Designing a minibinder against a Duganella DUF3617 family protein

The target is a DUF3617 family protein from Duganella, possibly a single domain of it.

Target sequence: MFYRAIPAALSALLFCSAHAYAAEVVPPQRASGLWKVTPEHSPFSWEICVQADKDRIIEDDVWAGFERECVLESQQKEGAAYRYTAVCDKTTRLSLSMSGDFASAYKIEFSTTYPGLGGKMETQQDTLTGRFAGACPAAIPPGAKQMTRGPLIKSPYGQR

Starting binder: MSEKEERREEIRREMEELLDEMLELVKEARKRAPSDRPFAYFSALRFYLLAKHVVRAEEEDRISPEEARETMKQLKEMMEEILERR

The predicted pose of the binder on its target:
């Protein structure tokens, strides 16, 4: 029976299916406008003026200061969530999960796992909540970040 | 080198010293974490990371040297307050 090649065809279909499932994954894009960002466990918050086509949400809000020493480990979509894992400074594992519509609100849950005292791995966790706040005021031009009770930090867009 | 460039370089050296001092505070908080609340260590680490962000912003001319230095001093003071309460 020449139709008994099903096992070989199944194997080929599985390979094709696996390659077809390997789509490119990119971080969510925030809508253009003013976003109010609040960490759950910190007195610091900020407002950032987003221009959607230039925004890099991970670099601009989550891992400022780490991005040069981080090596991407994985990124993927899991249902409605975007997940990102990296190893920073060779020893620190950063992982995050982003969810929301990125037009009115979003949430970023992140953790940092690092070697603690005696080599025991320790984990820090926090949550950032972003809420859309309308048009950017003139005082906060595209890309600029206004720290609550702190300085205005000018746009990074000219450096990228 | 102009007087403005000399002052900017002096401020950058002060910021590097502040960053080093803050890193040492984080390291000491990490050593004490088993006897202290982990919240103090995690908060200190976040202040240090924000200070690194401020240094990078000044390097990229996105914040003035004077504002960056003042912000880092405030961050270090907040770190010291959190660590003092244990």
């Amino acid at each position: 029976m020449f139709y008994r090649a099903i096992p070989a065809a199944l194997s080929a279909l599985l390979f094709c299916s696996a390659h077809a499932y390997a789509a490119e994954v990119v971080p969510p894009q925030r809508a253009s406008g003013l976003w109010k960002v609040t960490p759950e466990h910190s007195p610091f918050s900020w407002e950032i003026c987003v221009q959607a086509d230039k925004d890099r949400i991970i670099e601009d809000d989550v891992w400022a200061g780490f991005e040069r020493e981080c090596v991407l480990e994985s990124q993927q979509k899991e249902g409605a969530a975007y997940r990102y894992t990296a190893v920073c400074d060779k020893t620190t594992r950063l992982s995050l999960s982003m969810s929301g519509d990125f037009a009115s609100a979003y949430k970023i849950e992140f953790s940092t796992t690092y070697p603690g005292l005696g080599g025991k791995m320790e984990t820090q966790q926090d949550t950032l909540t972003g809420r859309f706040a309308g048009a950017c005021p003139a005082a906060i031009p595209p890309g600029a970040k206004q720290m609550t009770r702190g300085p205005l930090i000018k746009s990074p867009y000219g450096q990228r | 080198m102009s007087e403005k460039e000399e002052r900017r370089e002096e401020i950058r050296r002060e910021m590097e010293e502040l960053l080093d001092e803050m890193l040492e505070l984080v390291k000491e908080a990490r050593k004490r974490a088993p006897s202290d609340r982990p919240f103090a260590y995690f908060s200190a680490l976040r202040f240090y990371l924000l200070a690194k962000h401020v240094v990078r912003a000044e390097e990229e001319d996105r914040i003035s040297p004077e504002e960056a230095r003042e912000t880092m001093k405030q961050l270090k003071e907040m770190m010291e307050e959190i660590l003092e309460r244990r």

All structures and binding effects here are computed estimates, untested by experiment.

1. Problem: What do the binder edits F39G and Y41K do to predicted affinity? Solution: They raise it, and this variant becomes the parent sequence. Loop position 39 loses its faint contact with target H41. On helix 2, Y41 packed against target Y114, whereas K41 only grazes target Q124, and binder R30 now lies against Y114. Removing the aromatic rings may let the binder settle differently, but neither edit is tested alone.

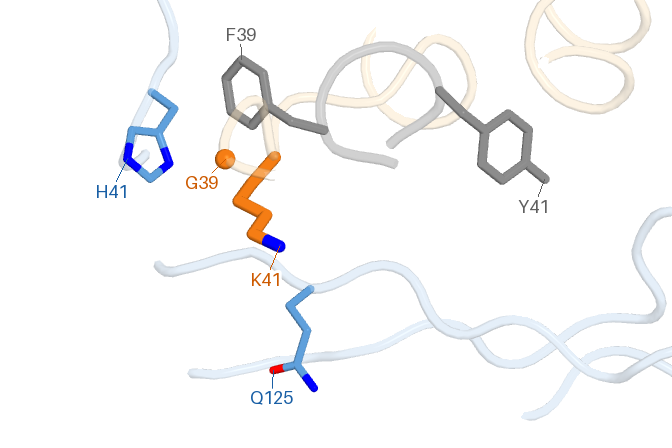
Y41K and F39G near target H41 and Q125, with the old binder laid onto the new pose; old side chains are gray, new ones orange and target residues blue. These views use one predicted model apiece and draw its polar contacts as dashes; the text goes by what most predictions agree on, which may be fewer bonds.

2. Problem: True or false: R30Y, F42I and Q74M would boost predicted affinity. Solution: False; it stays level, so the parent sequence stands. On helix 1, Y30 replaces arginine's packing on target Y114 with hydrogen bonds to Y114 and Q124. I42 remains marginal, while M74 on helix 3 rests against target F44 and R149. Binder H53 loses contact with target A64, which may offset these gains.

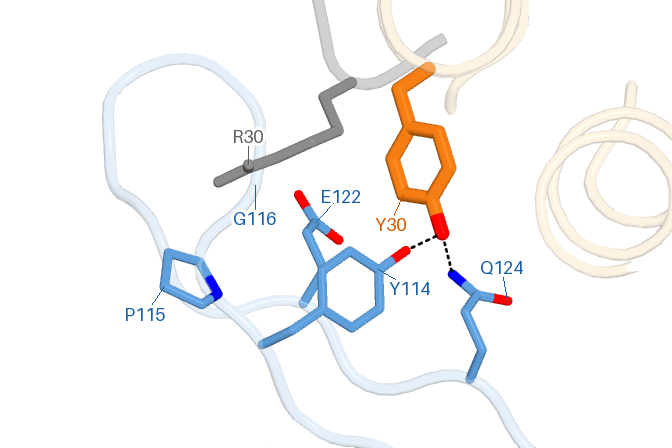
R30Y with target Y114, E122 and Q124.

3. Problem: Would the S43L, R56E variant be expected to outcompete the parent sequence? Solution: Plausibly not; they look evenly matched, and the edits are dropped. On helix 2, E56 turns a like-charge encounter with target R68 into a salt bridge, while L43 merely brushes target H41, S42 and P43. The improved pairing brings no evident benefit, perhaps because water screens these charges.

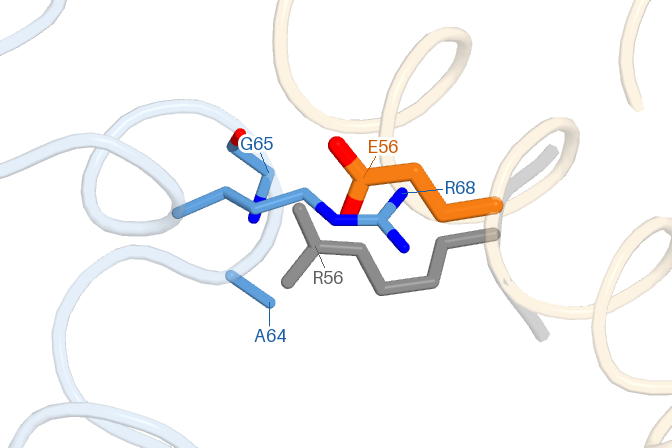
R56E with target A64, G65 and R68.

4. Problem: Is R46N with E60R an upgrade for predicted binding? Solution: No, it is a sideways move and is not kept. On helix 2, N46 trades arginine's salt bridge with target D126 for hydrogen bonds to D126, Q124 and the H41 backbone. R60 gains a salt bridge with target E67 and retains the backbone hydrogen bond to target Q159. One polar network seems to substitute for another.

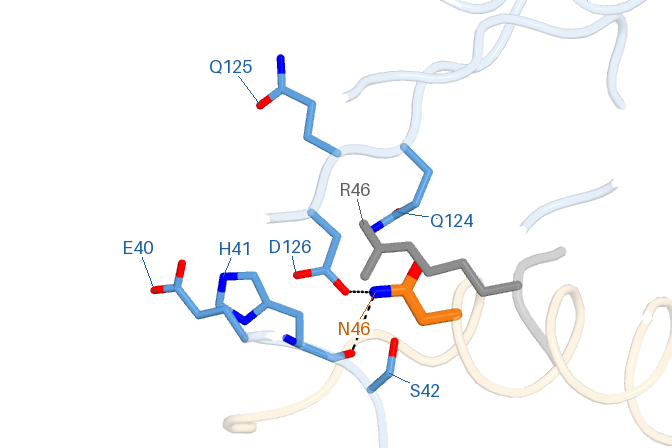
R46N with target H41, Q124 and D126.

5. Problem: Do K31L and E60A strengthen the binder's modeled hold? Solution: No, it stays roughly where it was, as does the parent sequence. L31 on helix 1 packs against target L117, which lysine only grazed. A60 gives up packing on target Q159 but keeps the hydrogen bond, which uses the backbone and so does not need glutamate's side chain.

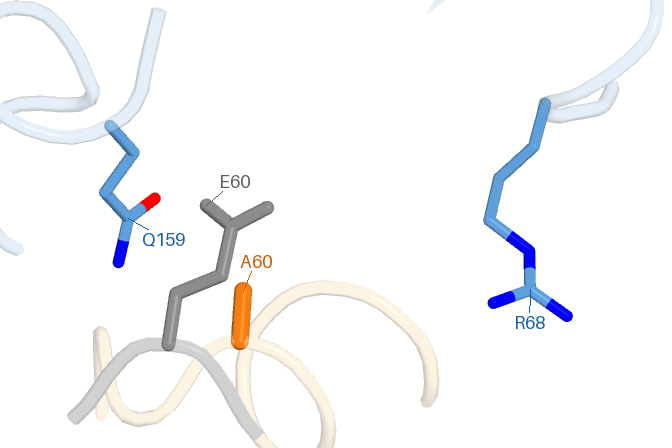
E60A with target R68 and Q159.

6. Problem: What do R30N, H53L and M78W do to computed affinity? Solution: They leave it alone and are set aside. N30 still lies against target Y114, and W78 on helix 3 meets target F44 just as methionine did. On helix 2, L53 keeps histidine's packing on target A64 but cannot reproduce its hydrogen bond to target K145. Largely preserved packing may explain the tie.

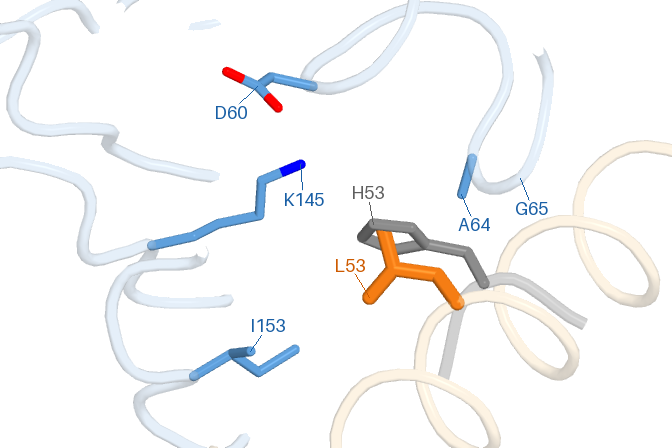
H53L with target A64, K145 and I153.

7. Problem: True or false: S43K, E67K and L75I would lift predicted affinity. Solution: False; it holds steady, and the parent sequence remains. K43 is as peripheral as serine was. On helix 3, K67 packs on target P151 as glutamate did, suggesting that this contact relies on the side chain's carbon stem. I75, branched closer to the backbone than leucine, nearly loses target F44.

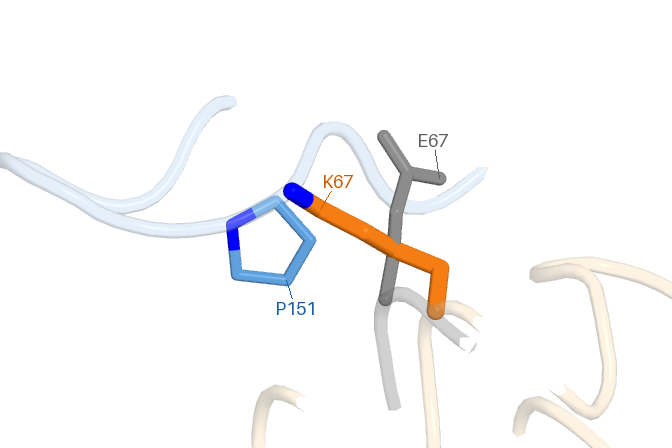
E67K with target P151.

8. Problem: Would the L23K, H53E variant be expected to beat the parent sequence for the target? Solution: Yes, plausibly it would, and it becomes the new parent sequence. E53 keeps the packing on target A64 and replaces histidine's hydrogen bond to target K145 with a salt bridge. K23 on helix 1 just reaches target D89, where leucine had no steady contact, and binder R30 gains a hydrogen bond to target T92. Pairing an acid with K145 is the likeliest explanation, though the edits are not separated.

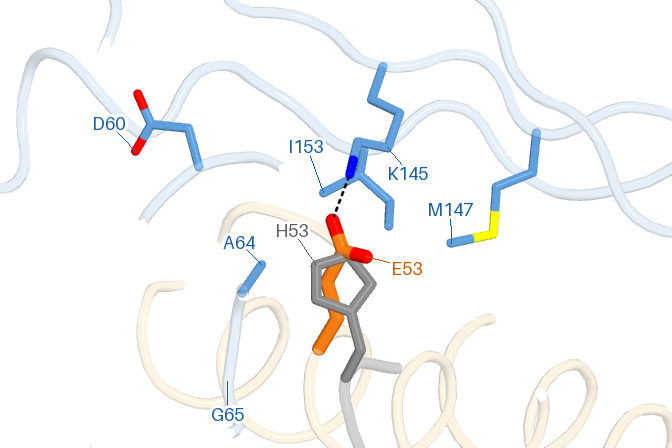
H53E with target A64, K145, M147 and I153.

9. Problem: Are A29S, F47M and V54L a predicted upgrade over the parent sequence? Solution: Yes, they are, and all carry forward. On helix 2, the longer L54 packs against target I153, which valine scarcely reached. M47 gives up phenylalanine's faint contacts with target S42, P43 and F44, while position 29 has no steady contact either way. Binder R30 also gains a backbone hydrogen bond with target L117. Better hydrophobic fit at I153 may help, but so might indirect changes in seating.

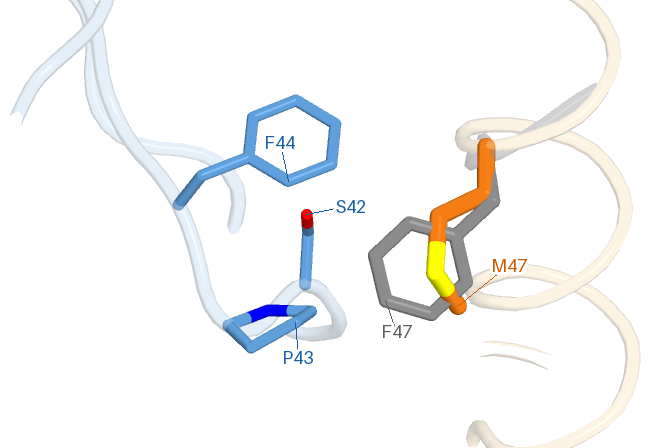
F47M with target S42, P43 and F44.

10. Problem: Do P38N and F42M tighten predicted binding? Solution: No, it stays about the same, so neither is adopted. Loop position 38 only skims target H41, before and after. F42 by now lies across target strand residues F110, T112, Q124, Q125 and D126. M42 covers much the same surface, losing T112 and adding H41, so a flexible hydrophobic side chain appears able to stand in for the ring.

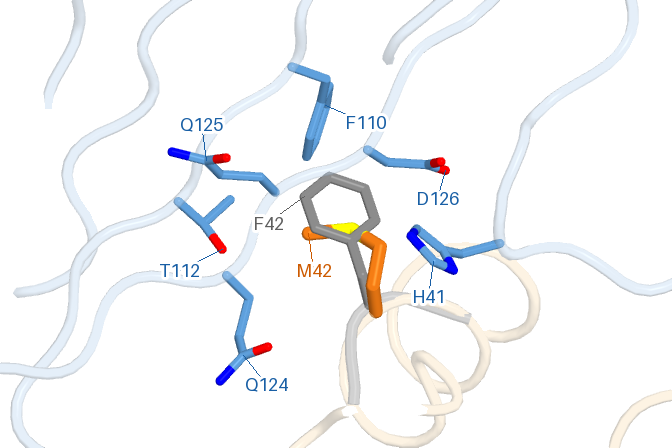
F42M with target H41, F110, T112, Q124, Q125 and D126.

11. Problem: What do F42K and E53A do to predicted affinity? Solution: They reduce it sharply and are discarded. K42 contacts only target H41 and Q125, abandoning most of the surface phenylalanine covered. A53 loses the salt bridge with target K145 and the packing on A64 and I153. Binder R30 also loses its hydrogen bonds to target T92 and L117. Both edits probably remove useful anchors, but their shares of the loss are unknown.

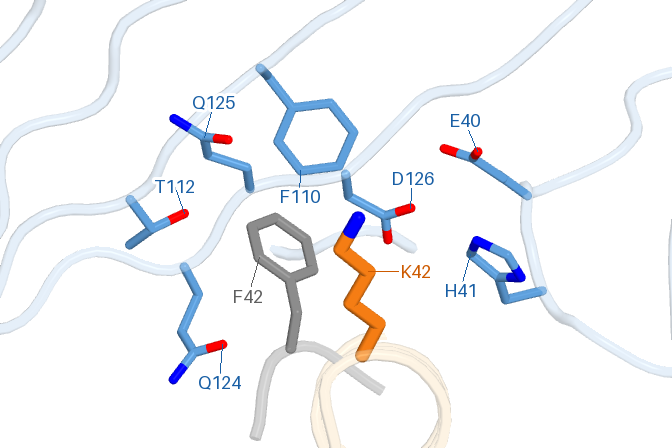
F42K with target H41, F110, T112, Q124, Q125 and D126.

12. Problem: True or false: P38N and R86A would boost modeled affinity. Solution: False; it stays level, and the parent sequence is retained. N38 grazes target H41 as proline did, and the binder's last residue has no steady target contact as either arginine or alanine. Such outlying positions probably have little influence.

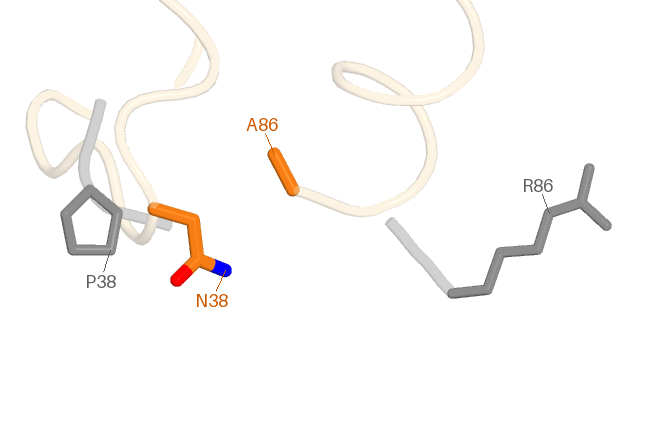
P38N and R86A, with no target residue close enough to be drawn.

13. Problem: Would the A44I, L75M variant be predicted to outcompete the parent sequence? Solution: Plausibly not; they look evenly matched, so nothing carries forward. Binder position 44 on helix 2 makes no steady target contact even with the larger isoleucine. M75 takes over leucine's packing on target F44, a conservative exchange that preserves a nonpolar partner for the ring.

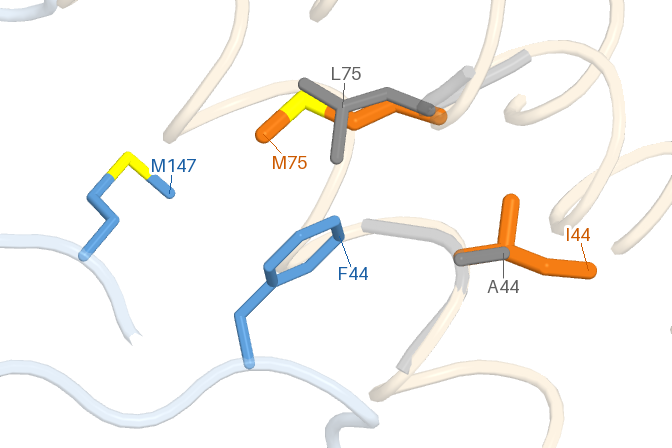
L75M and A44I, with target F44 and M147.

14. Problem: Are E53I and R62I an upgrade in predicted binding? Solution: No, they are a steep downgrade and are dropped. The variant has no reliable modeled pose, so its contacts cannot be read. In the parent sequence, E53 pairs with target K145, while loop residue R62 packs on target K154 and P156 and hydrogen-bonds to the K154 backbone. Isoleucine offers neither a charge nor side-chain hydrogen bonds, which may explain the loss, though either edit could be responsible.

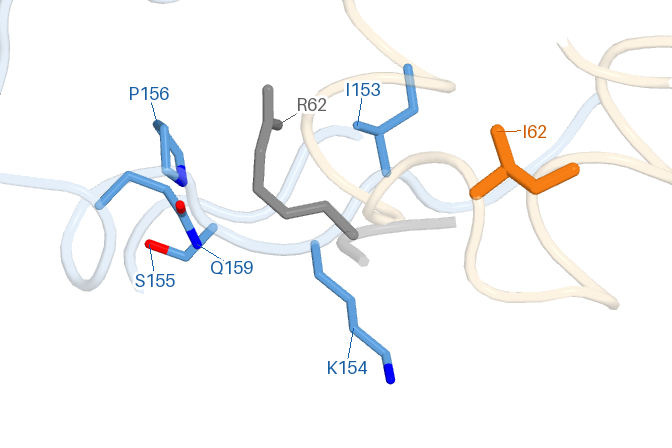
R62I with target I153, K154, S155, P156 and Q159, the variant laid onto the parent sequence's pose.

15. Problem: Do S35P and P38N strengthen the binder's computed grip? Solution: No, it hardly moves, and the parent sequence stays. Together the edits shift a proline along the loop before helix 2. Position 35 has no steady target contact either way, and position 38 still only brushes target H41, suggesting that this loop tolerates some rearrangement.

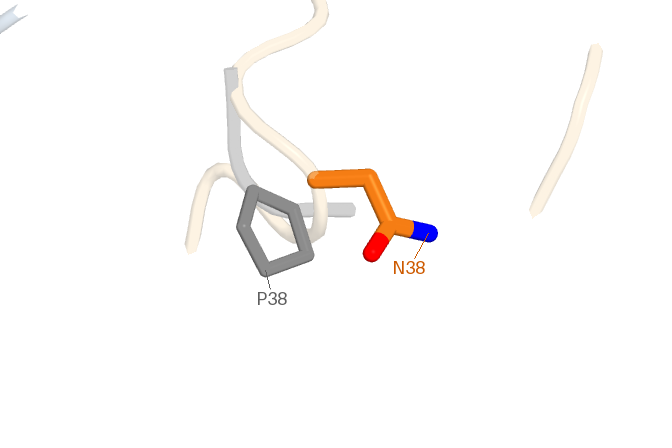
P38N, with no target residue near enough to be drawn.

16. Problem: What do S43A, A57V and E67R do to predicted affinity? Solution: They lower it greatly and are not kept. A43 lacks the hydroxyl with which serine now hydrogen-bonds to the target H41 backbone. V57 on helix 2 packs more closely on target I153, and R67 keeps target P151 while adding a hydrogen bond to the G150 backbone. Elsewhere, binder K41 loses its salt bridge with target E122, and binder R30 its bond to target T92. The binder may be shifting, but the local contacts do not readily explain so large a fall.

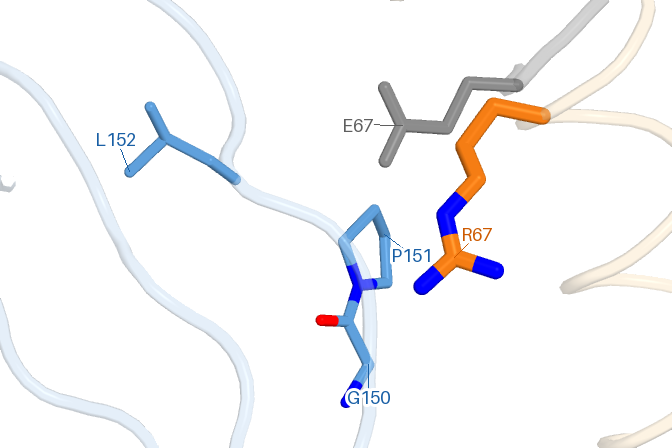
E67R with target G150, P151 and L152.

The best design is variant 9, which carries L23K, A29S, F39G, Y41K, F47M, H53E and V54L. It has a confidently modeled interface and is predicted to bind far better than the starting binder.

Final binder: MSEKEERREEIRREMEELLDEMKELVKESRKRAPSDRPGAKFSALRMYLLAKELVRAEEEDRISPEEARETMKQLKEMMEEILERR

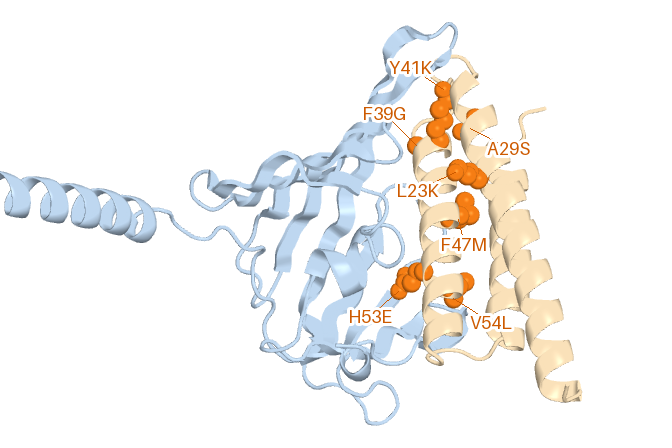
The whole final complex, with the target pale blue, the binder pale orange and side chains that differ from the start as orange spheres.

What does this target want? The predictions favor a binder whose helix 2 combines hydrophobic packing with well-placed charges. Binder position 42 suits phenylalanine or methionine over target F110 and its neighboring strand, and position 54 suits leucine against target I153. Binder L49 covers target W63 and F66, while L50, L75 and M78 supply nonpolar partners for target F44. An acid at binder position 53, facing target K145, is the best-supported charge preference. Binder K41, R46 and K52 pair with target E122, D126 and E69, respectively, although asparagine at 46 was tolerated in an earlier variant.

Around this center, the models favor retaining binder R30 against target T92, Y114 and L117, binder S43 at the target H41 backbone, and binder R62 along target K154 and P156. They disfavor losing the acid at 53 together with either the hydrophobic side chain at 42 or the arginine at 62, and they disfavor combining S43A, A57V and E67R. Because every variant bundles edits, these single-position preferences remain inferences, and an added contact alone is no assurance of better predicted binding.